Fitting a minibinder to an L,D-TPase domain

The site posed a problem of mixed chemistry. Aliphatic and aromatic side chains from strands, helices and loops lay beside charged groups, so a binder had to cover a greasy surface while accommodating polar neighbors that are costly to remove from water. The target was an L,D-TPase catalytic domain-containing protein from Chlorobiaceae, and the binder was a helical miniprotein of 78 residues. All structures and outcomes described here came from computation, not experiment.

Target sequence: MPFIILDKKRAKLFVYQREGKNLGGAPALLGVAVGDDYVAGTGEKKLSEIPPEERTTPAGRFKARLGKNSHGEEVLWVDYDMGIAIHAVVTNNPKERRLQRLKSPDPKEHRISWGCINVPKKFYTKIVSPSFKTFGGMVYVLPESKTMDEVFGTPLQTSSL

Starting binder: MSSYDVLKELKSGNVSEEKIDEYSDEALEEVKKMEGPPSIKIVALIAHLEAVLEFYPEEDRDEIRRRFFRRLRERLAR

Backbone model:
């Protein structure tokens, strides 16, 4: 299966083939809230009911599949029950300046969503969608507050590499 | 030999400690060539392990996992 790594600290997303070949990377938009945990019940709320502090992009290991949102648009579901997906950047609210935020070198400018992960449209259509088309794959969201051990249970330390 | 070549041998159903070590070594070499911070490389190693584990029953996975990480720690301790 292919896999995605989302680096929340850098607000960058990378797609890999099953054997680890890098297919490409792109900037990503993240949930407004800094943090690595899903708050129980958030995915059951309407977007308008989700307070800013619950708008996290949770860290973890997720089995992802292509699907459609409530408007019939294709997305890559990271966790359907949490309501977290990777999708092409949305621009329906120009006050959010999402295209400009994607281009910003400041990762803090990339925090705008309710938790979903936005990537450039061409990157989604040319890399993400085709890579996950057959059987889906894995999404690994790196922690920004927790340790790698806390999220992934690995005995390896980052200093080792 | 690439990690893909070693993975093909593991998928044939013959699991030996030597083949797990070979896979671990090749996965490490491939991941070291990746650009990015160490945290991305650690996750890439986890992804290589998961590719092996899906071909084995649950009761075998803990030993394969332990051997994989033990071998990586030995290689990285230099």
């Amino acid at each position: 299966m292919p896999f995605i790594i989302l680096d929340k600290k850098r607000a960058k997303l990378f797609v890999y083939q099953r054997e680890g070949k890098n297919l490409g990377g792109a900037p990503a938009l993240l949930g407004v809230a800094v943090g690595d945990d899903y708050v129980a019940g958030t995915g059951e709320k309407k977007l308008s009911e989700i307070p800013p502090e619950e708008r996290t992009t949770p860290a973890g290991r997720f089995k992802a599949r292509l699907g459609k949102n409530s408007h019939g648009e294709e997305v890559l579901w990271v966790d359907y029950d949490m309501g977290i997906a990777i999708h092409a950047v949305v621009t329906n609210n120009p006050k959010e300046r999402r295209l400009q935020r994607l281009k910003s070198p400041d990762p803090k400018e990339h925090r705008i969503s309710w938790g979903c992960i936005n990537v450039p449209k061409k990157f989604y259509t040319k890399i993400v969608s085709p890579s996950f088309k057959t059987f889906g794959g894995m999404v690994y969201v790196l922690p920004e507050s927790k340790t790698m051990d806390e999220v992934f249970g690995t005995p390896l330390q980052t200093s080792s590499l | 030999m690439s990690s893909y070549d070693v993975l093909k041998e593991l998928k044939s159903g013959n699991v030996s400690e030597e083949k797990i070590d070979e896979y671990s070594d090749e996965a490490l070499e491939e991941v070291k060539k990746m650009e990015g911070p160490p945290s991305i490389k650690i996750v890439a190693l986890i992804a290589h392990l998961e590719a092996v584990l899906e071909f084995y029953p649950e009761e075998d996975r803990d030993e394969i996992r332990r051997r994989f990480f033990r071998r990586l720690r030995e290689r990285l301790a230099r």

In the starting model, binder helix 3 supplied most of the interface, while helix 4 lay against the target's C-terminal stretch. Each variant was compared with the reference, meaning the best design up to that point. Mutations always refer to the binder.

1. Y4E was predicted to be tolerated. In helix 1, the tyrosine had only grazed target R18 and E19. The glutamate formed a salt bridge with R18 but also sat against the negative E19, so attraction and repulsion may have cancelled. The starting design remained the reference.

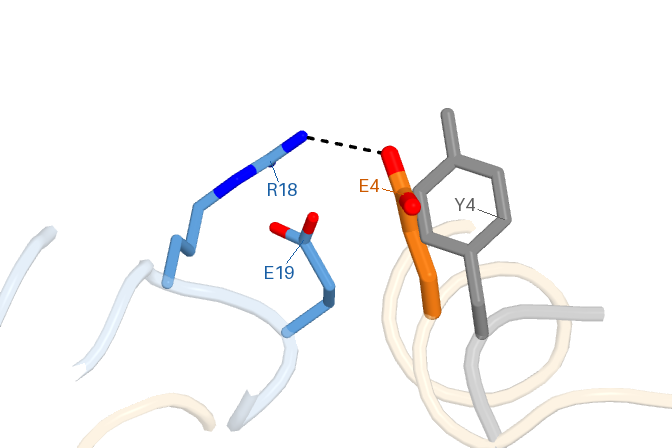
Y4E beside target R18 and E19, with the old side chain in gray, the new one in orange and target residues in blue. Each close-up shows one of several predicted models, with close polar atoms joined by dashes; the discussion ignores those that don't recur across predictions.

2. K41I/R73Y underperformed badly in silico and was discarded. Binder K41 in helix 3 had made marginal contact with target L161, as had R73 in helix 4 with target P155 and L156. The variant could not be placed reliably on the target, and those slight original contacts did not explain the loss.

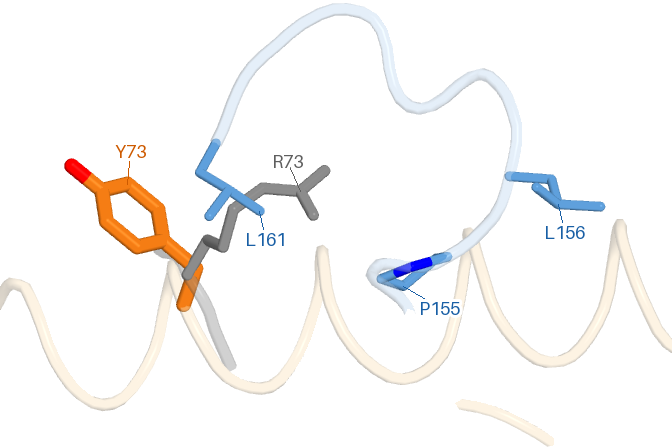
R73Y with target P155, L156 and L161.

3. I40A/A47L left the modelled interaction about as strong as before and was not kept. In helix 3, the shortened residue 40 exchanged target I5 and F14 for Y16, while the enlarged residue 47 stayed against target F3 and Y140. This strand surface seemed to accept different nonpolar shapes, although the mutations could have offset each other.

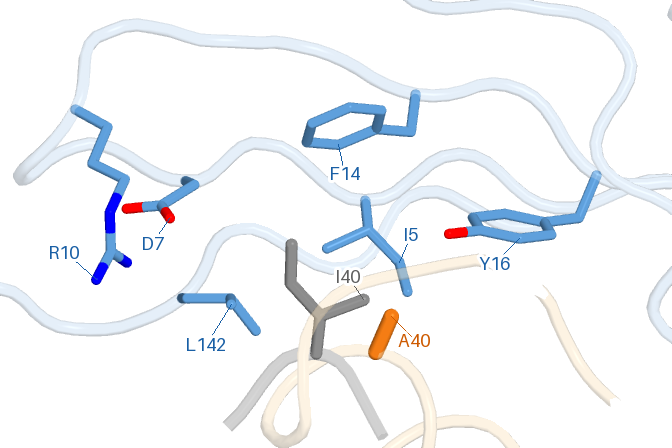
I40A among target I5, D7, R10, F14, Y16 and L142.

4. I46M made no clear difference by the score. The longer, flexible methionine in helix 3 kept the contact with target F152 and also reached Y140, but binder I42 lost touch with target L156. The trade appeared even, and I46 stayed.

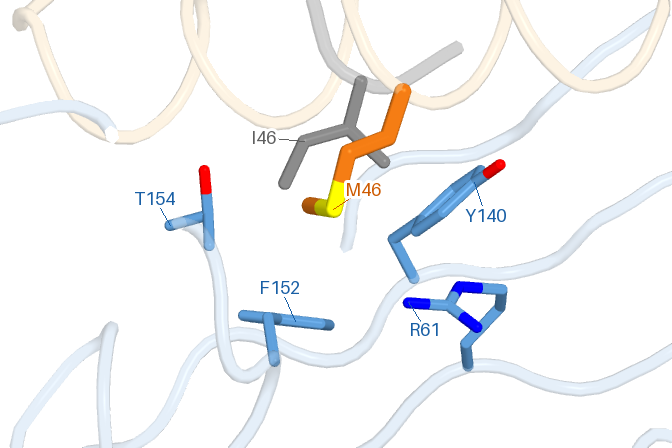
I46M near target R61, Y140, F152 and T154.

5. K41G/E50R was predicted to be damaging. Binder E50 in helix 3 had formed a salt bridge with target R61, so arginine would bring like charges together. Glycine at 41 might also have loosened the helix. No dependable bound model emerged to separate these explanations, and both mutations were dropped.

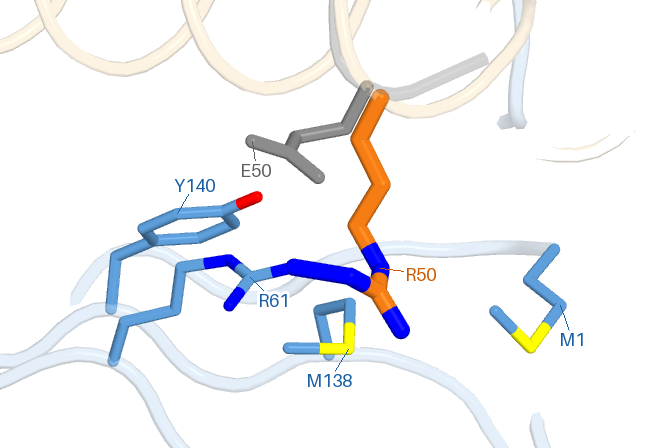
E50R with target M1, R61, M138 and Y140.

6. With I42D/F69I, the modelled interaction got weaker, and the reference stood. Binder I42 in helix 3 had nestled among target M148, T154, L156, T158 and L161, while F69 in helix 4 covered target P155 and L156. Burying a carboxylate in such greasy surroundings was a plausible cost, but the variant's placement was too uncertain to show it.

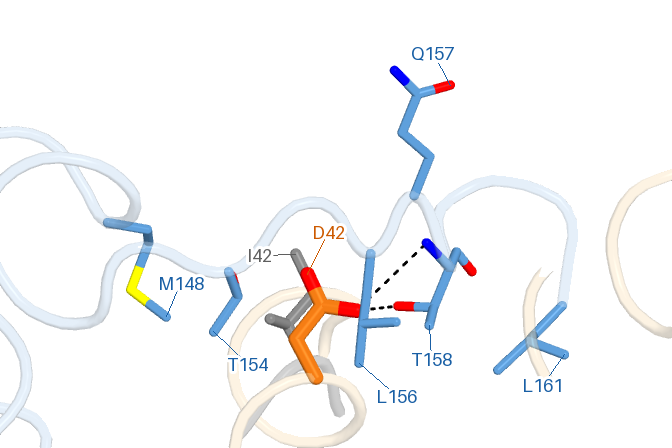
I42D amid target M148, T154, L156, Q157, T158 and L161.

7. E50D outperformed the reference in silico by a wide margin and was carried forward. Aspartate, shorter by a methylene, preserved the salt bridge to target R61 and added a hydrogen bond to target Y140. Binder E54 also gained a salt bridge with target K63. The shorter side chain probably held its carboxylate where it could serve R61 and Y140 together.

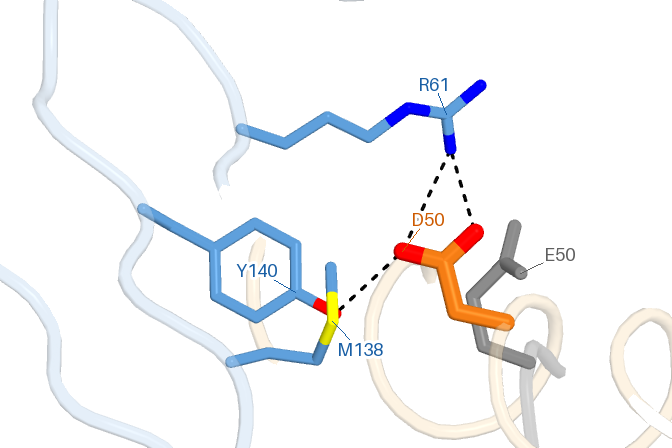
E50D beside target R61, M138 and Y140.

8. S39I was neutral by the score and was not adopted. Near the start of helix 3, isoleucine added target L142 to the serine's contact with M148. However, binder V43 lost L142 and binder I42 lost M148, suggesting that the added bulk mostly redistributed packing among neighbors.

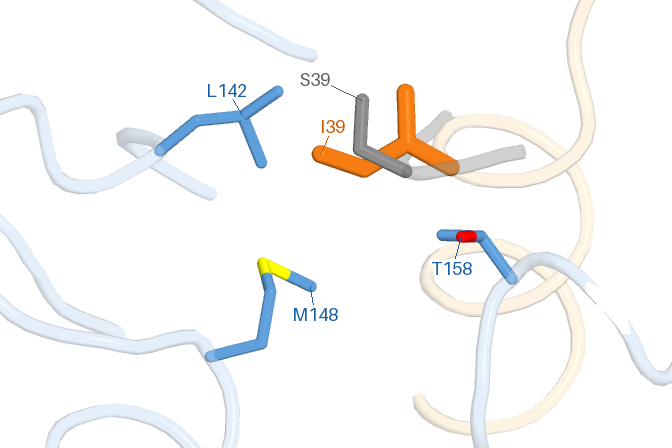
S39I with target L142, M148 and T158.

9. I42F/D50E was far inferior by the score and was rejected. Restoring glutamate kept the salt bridge to target R61 but removed the hydrogen bond to Y140. Phenylalanine at 42 gained target T154 and gave up L161. Given variant 7, the reversal at 50 probably contributed, while the ring's own effect remained unknown.

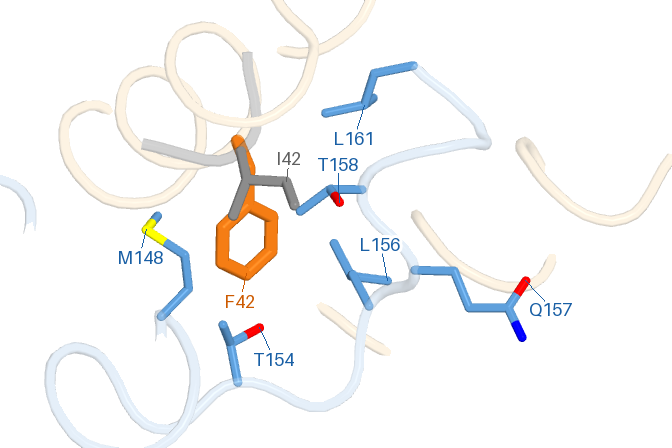
I42F among target M148, T154, L156, Q157, T158 and L161.

10. I42L/L45K made the modelled interaction much weaker and was set aside. Leucine at 42 retained target M148 and L161 but lost L156 and T158, and binder P38 came away from target T158 and L161. Residue 45, previously skimming target L156 and L161, now placed a charge near L161. Either altered branching or that charge could have disturbed the fit against the C-terminal stretch.

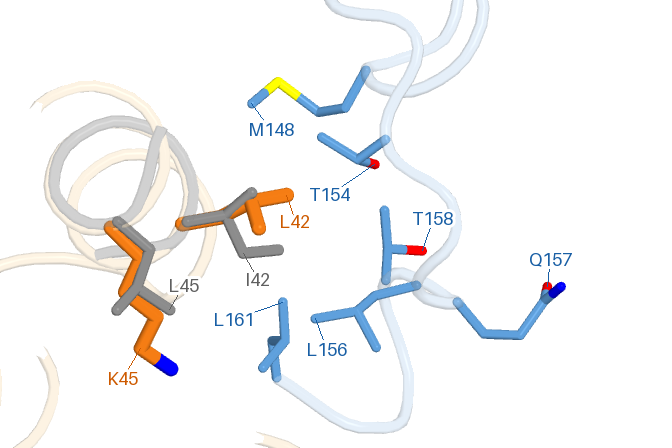
I42L and L45K with target M148, T154, L156, Q157, T158 and L161.

11. E30L/R73Y underperformed in silico, leaving the reference unchanged. Leucine in helix 2 settled against target E19, which the glutamate had hardly reached, and residue 73 shifted from target P155 to L156. Binder Y4 lost target R18, but contacts grew elsewhere, so the cause was unclear. R73Y had also appeared in variant 2, though in neither case alone.

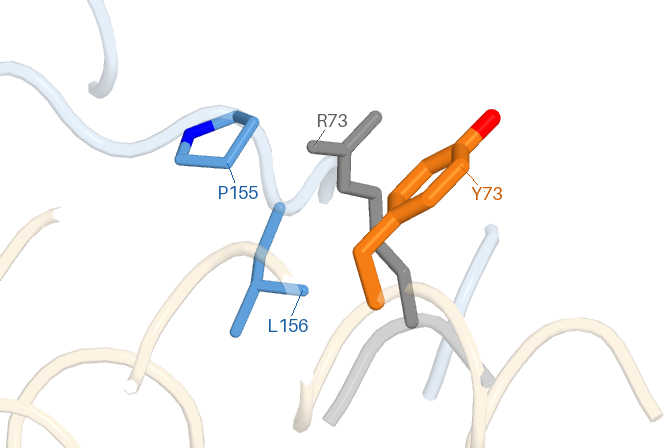
R73Y beside target P155 and L156.

12. F69I alone was predicted to be tolerated but was not retained. Isoleucine kept target T154 and gave up P155 and L156, while binder K41 and I46 picked up target L161 and T154, respectively. This pointed to I42D as the likelier liability in variant 6, although the reference had changed since then.

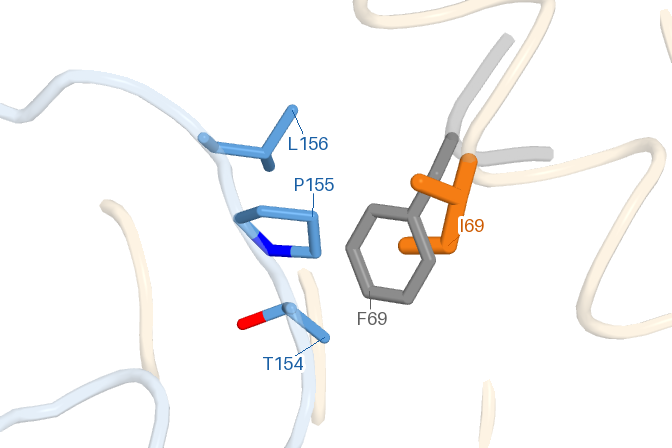
F69I with target T154, P155 and L156.

13. H48R/F69Y was superior by the score and became the reference. In the preceding reference, H48 in helix 3 had no consistent partner, whereas arginine hydrogen-bonded to the backbone of target R18 and E19. Tyrosine at 69 covered target T154, P155 and L156, as phenylalanine had. Arginine's reach suits backbone carbonyls, but neither mutation was tested alone.

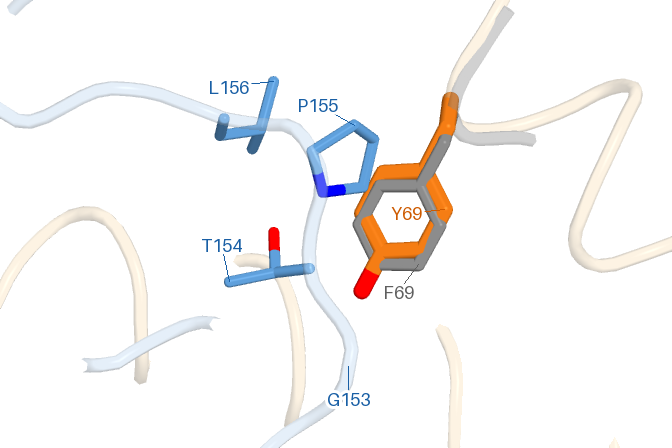
F69Y alongside target G153, T154, P155 and L156.

14. S39T/V43M performed on a par with the reference in silico and was not kept. Threonine, like serine, only brushed target L142, M148 and T158. Methionine in helix 3 retained the valine's contacts with target I5, Y140, L142 and F152 and added M148. Wider contact brought no evident benefit in this pair.

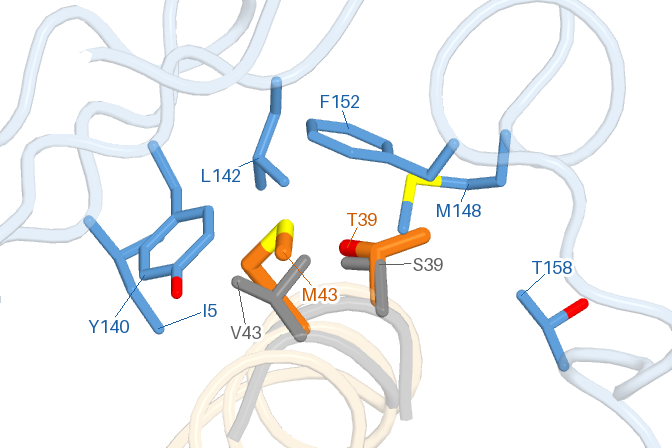
V43M and S39T with target I5, Y140, L142, M148, F152 and T158.

15. V43A/L72V was predicted to be advantageous, and both mutations were carried forward. Alanine kept only target I5, while valine in helix 4 still touched target L156. Binder I46 now reached target Y140, and binder R73 reached L156. Smaller side chains may have let their neighbors settle closer, though the gain could not be assigned to either mutation.

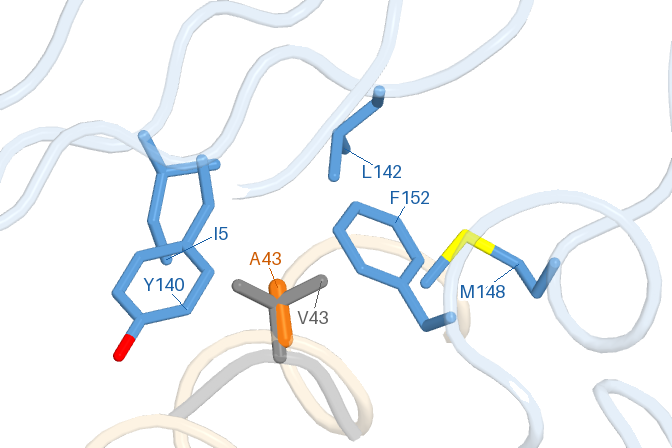
V43A near target I5, Y140, L142, M148 and F152.

16. I40L/R48E weakened the modelled interaction and was discarded. Leucine preserved the contacts with target I5 and F14. Glutamate at 48 lost the hydrogen bond to the backbone of target E19 and scarcely reached E19 or G20. A carboxylate cannot donate that bond and might be repelled by E19, although a cost from I40L could not be excluded.

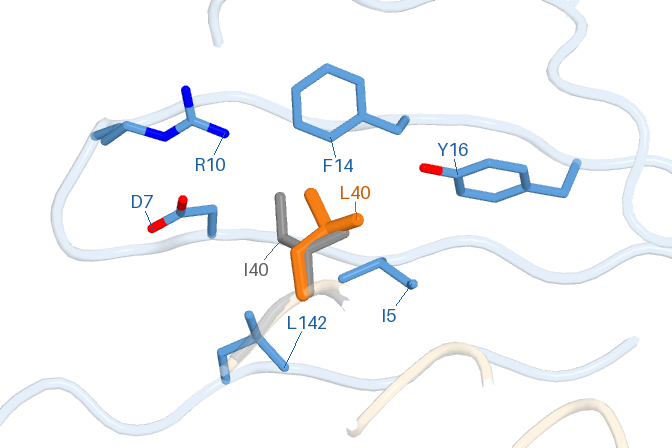
I40L among target I5, D7, R10, F14, Y16 and L142.

The best design overall was variant 15, which carried V43A/H48R/E50D/F69Y/L72V. It was far superior to the start by the score, and its interface was predicted with confidence.

Final binder: MSSYDVLKELKSGNVSEEKIDEYSDEALEEVKKMEGPPSIKIAALIARLDAVLEFYPEEDRDEIRRRFYRRVRERLAR

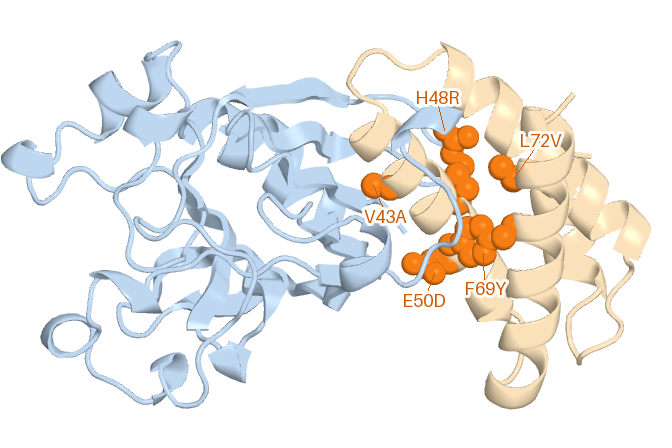
The final complex, with the target in pale blue, the binder in pale orange and side chains that differ from the start as orange spheres.

For this target, the predictions favored a nonpolar face on binder helix 3. I40 and A47 covered target I5, F14, F3 and Y140, I46 met target Y140, F152 and T154, and I42 fitted among target M148, L156, T158 and L161. Alanine sufficed at 43, and extra bulk at 39, 43 or 47 brought no clear gain. On helix 4, Y69 and V72 covered the target loop around L156, although an aromatic ring at 69 appeared dispensable.

Among polar contacts, the clearest predicted preference was for aspartate at binder position 50, engaging target R61 and Y140. The favored design also had a long hydrogen-bond donor at 48, reaching the backbone of target E19. The predictions argued against glutamate at 50 and, less certainly because the mutations came in pairs, against replacing I42, reversing the charge at 48 or 50, or introducing lysine at 45 or tyrosine at 73.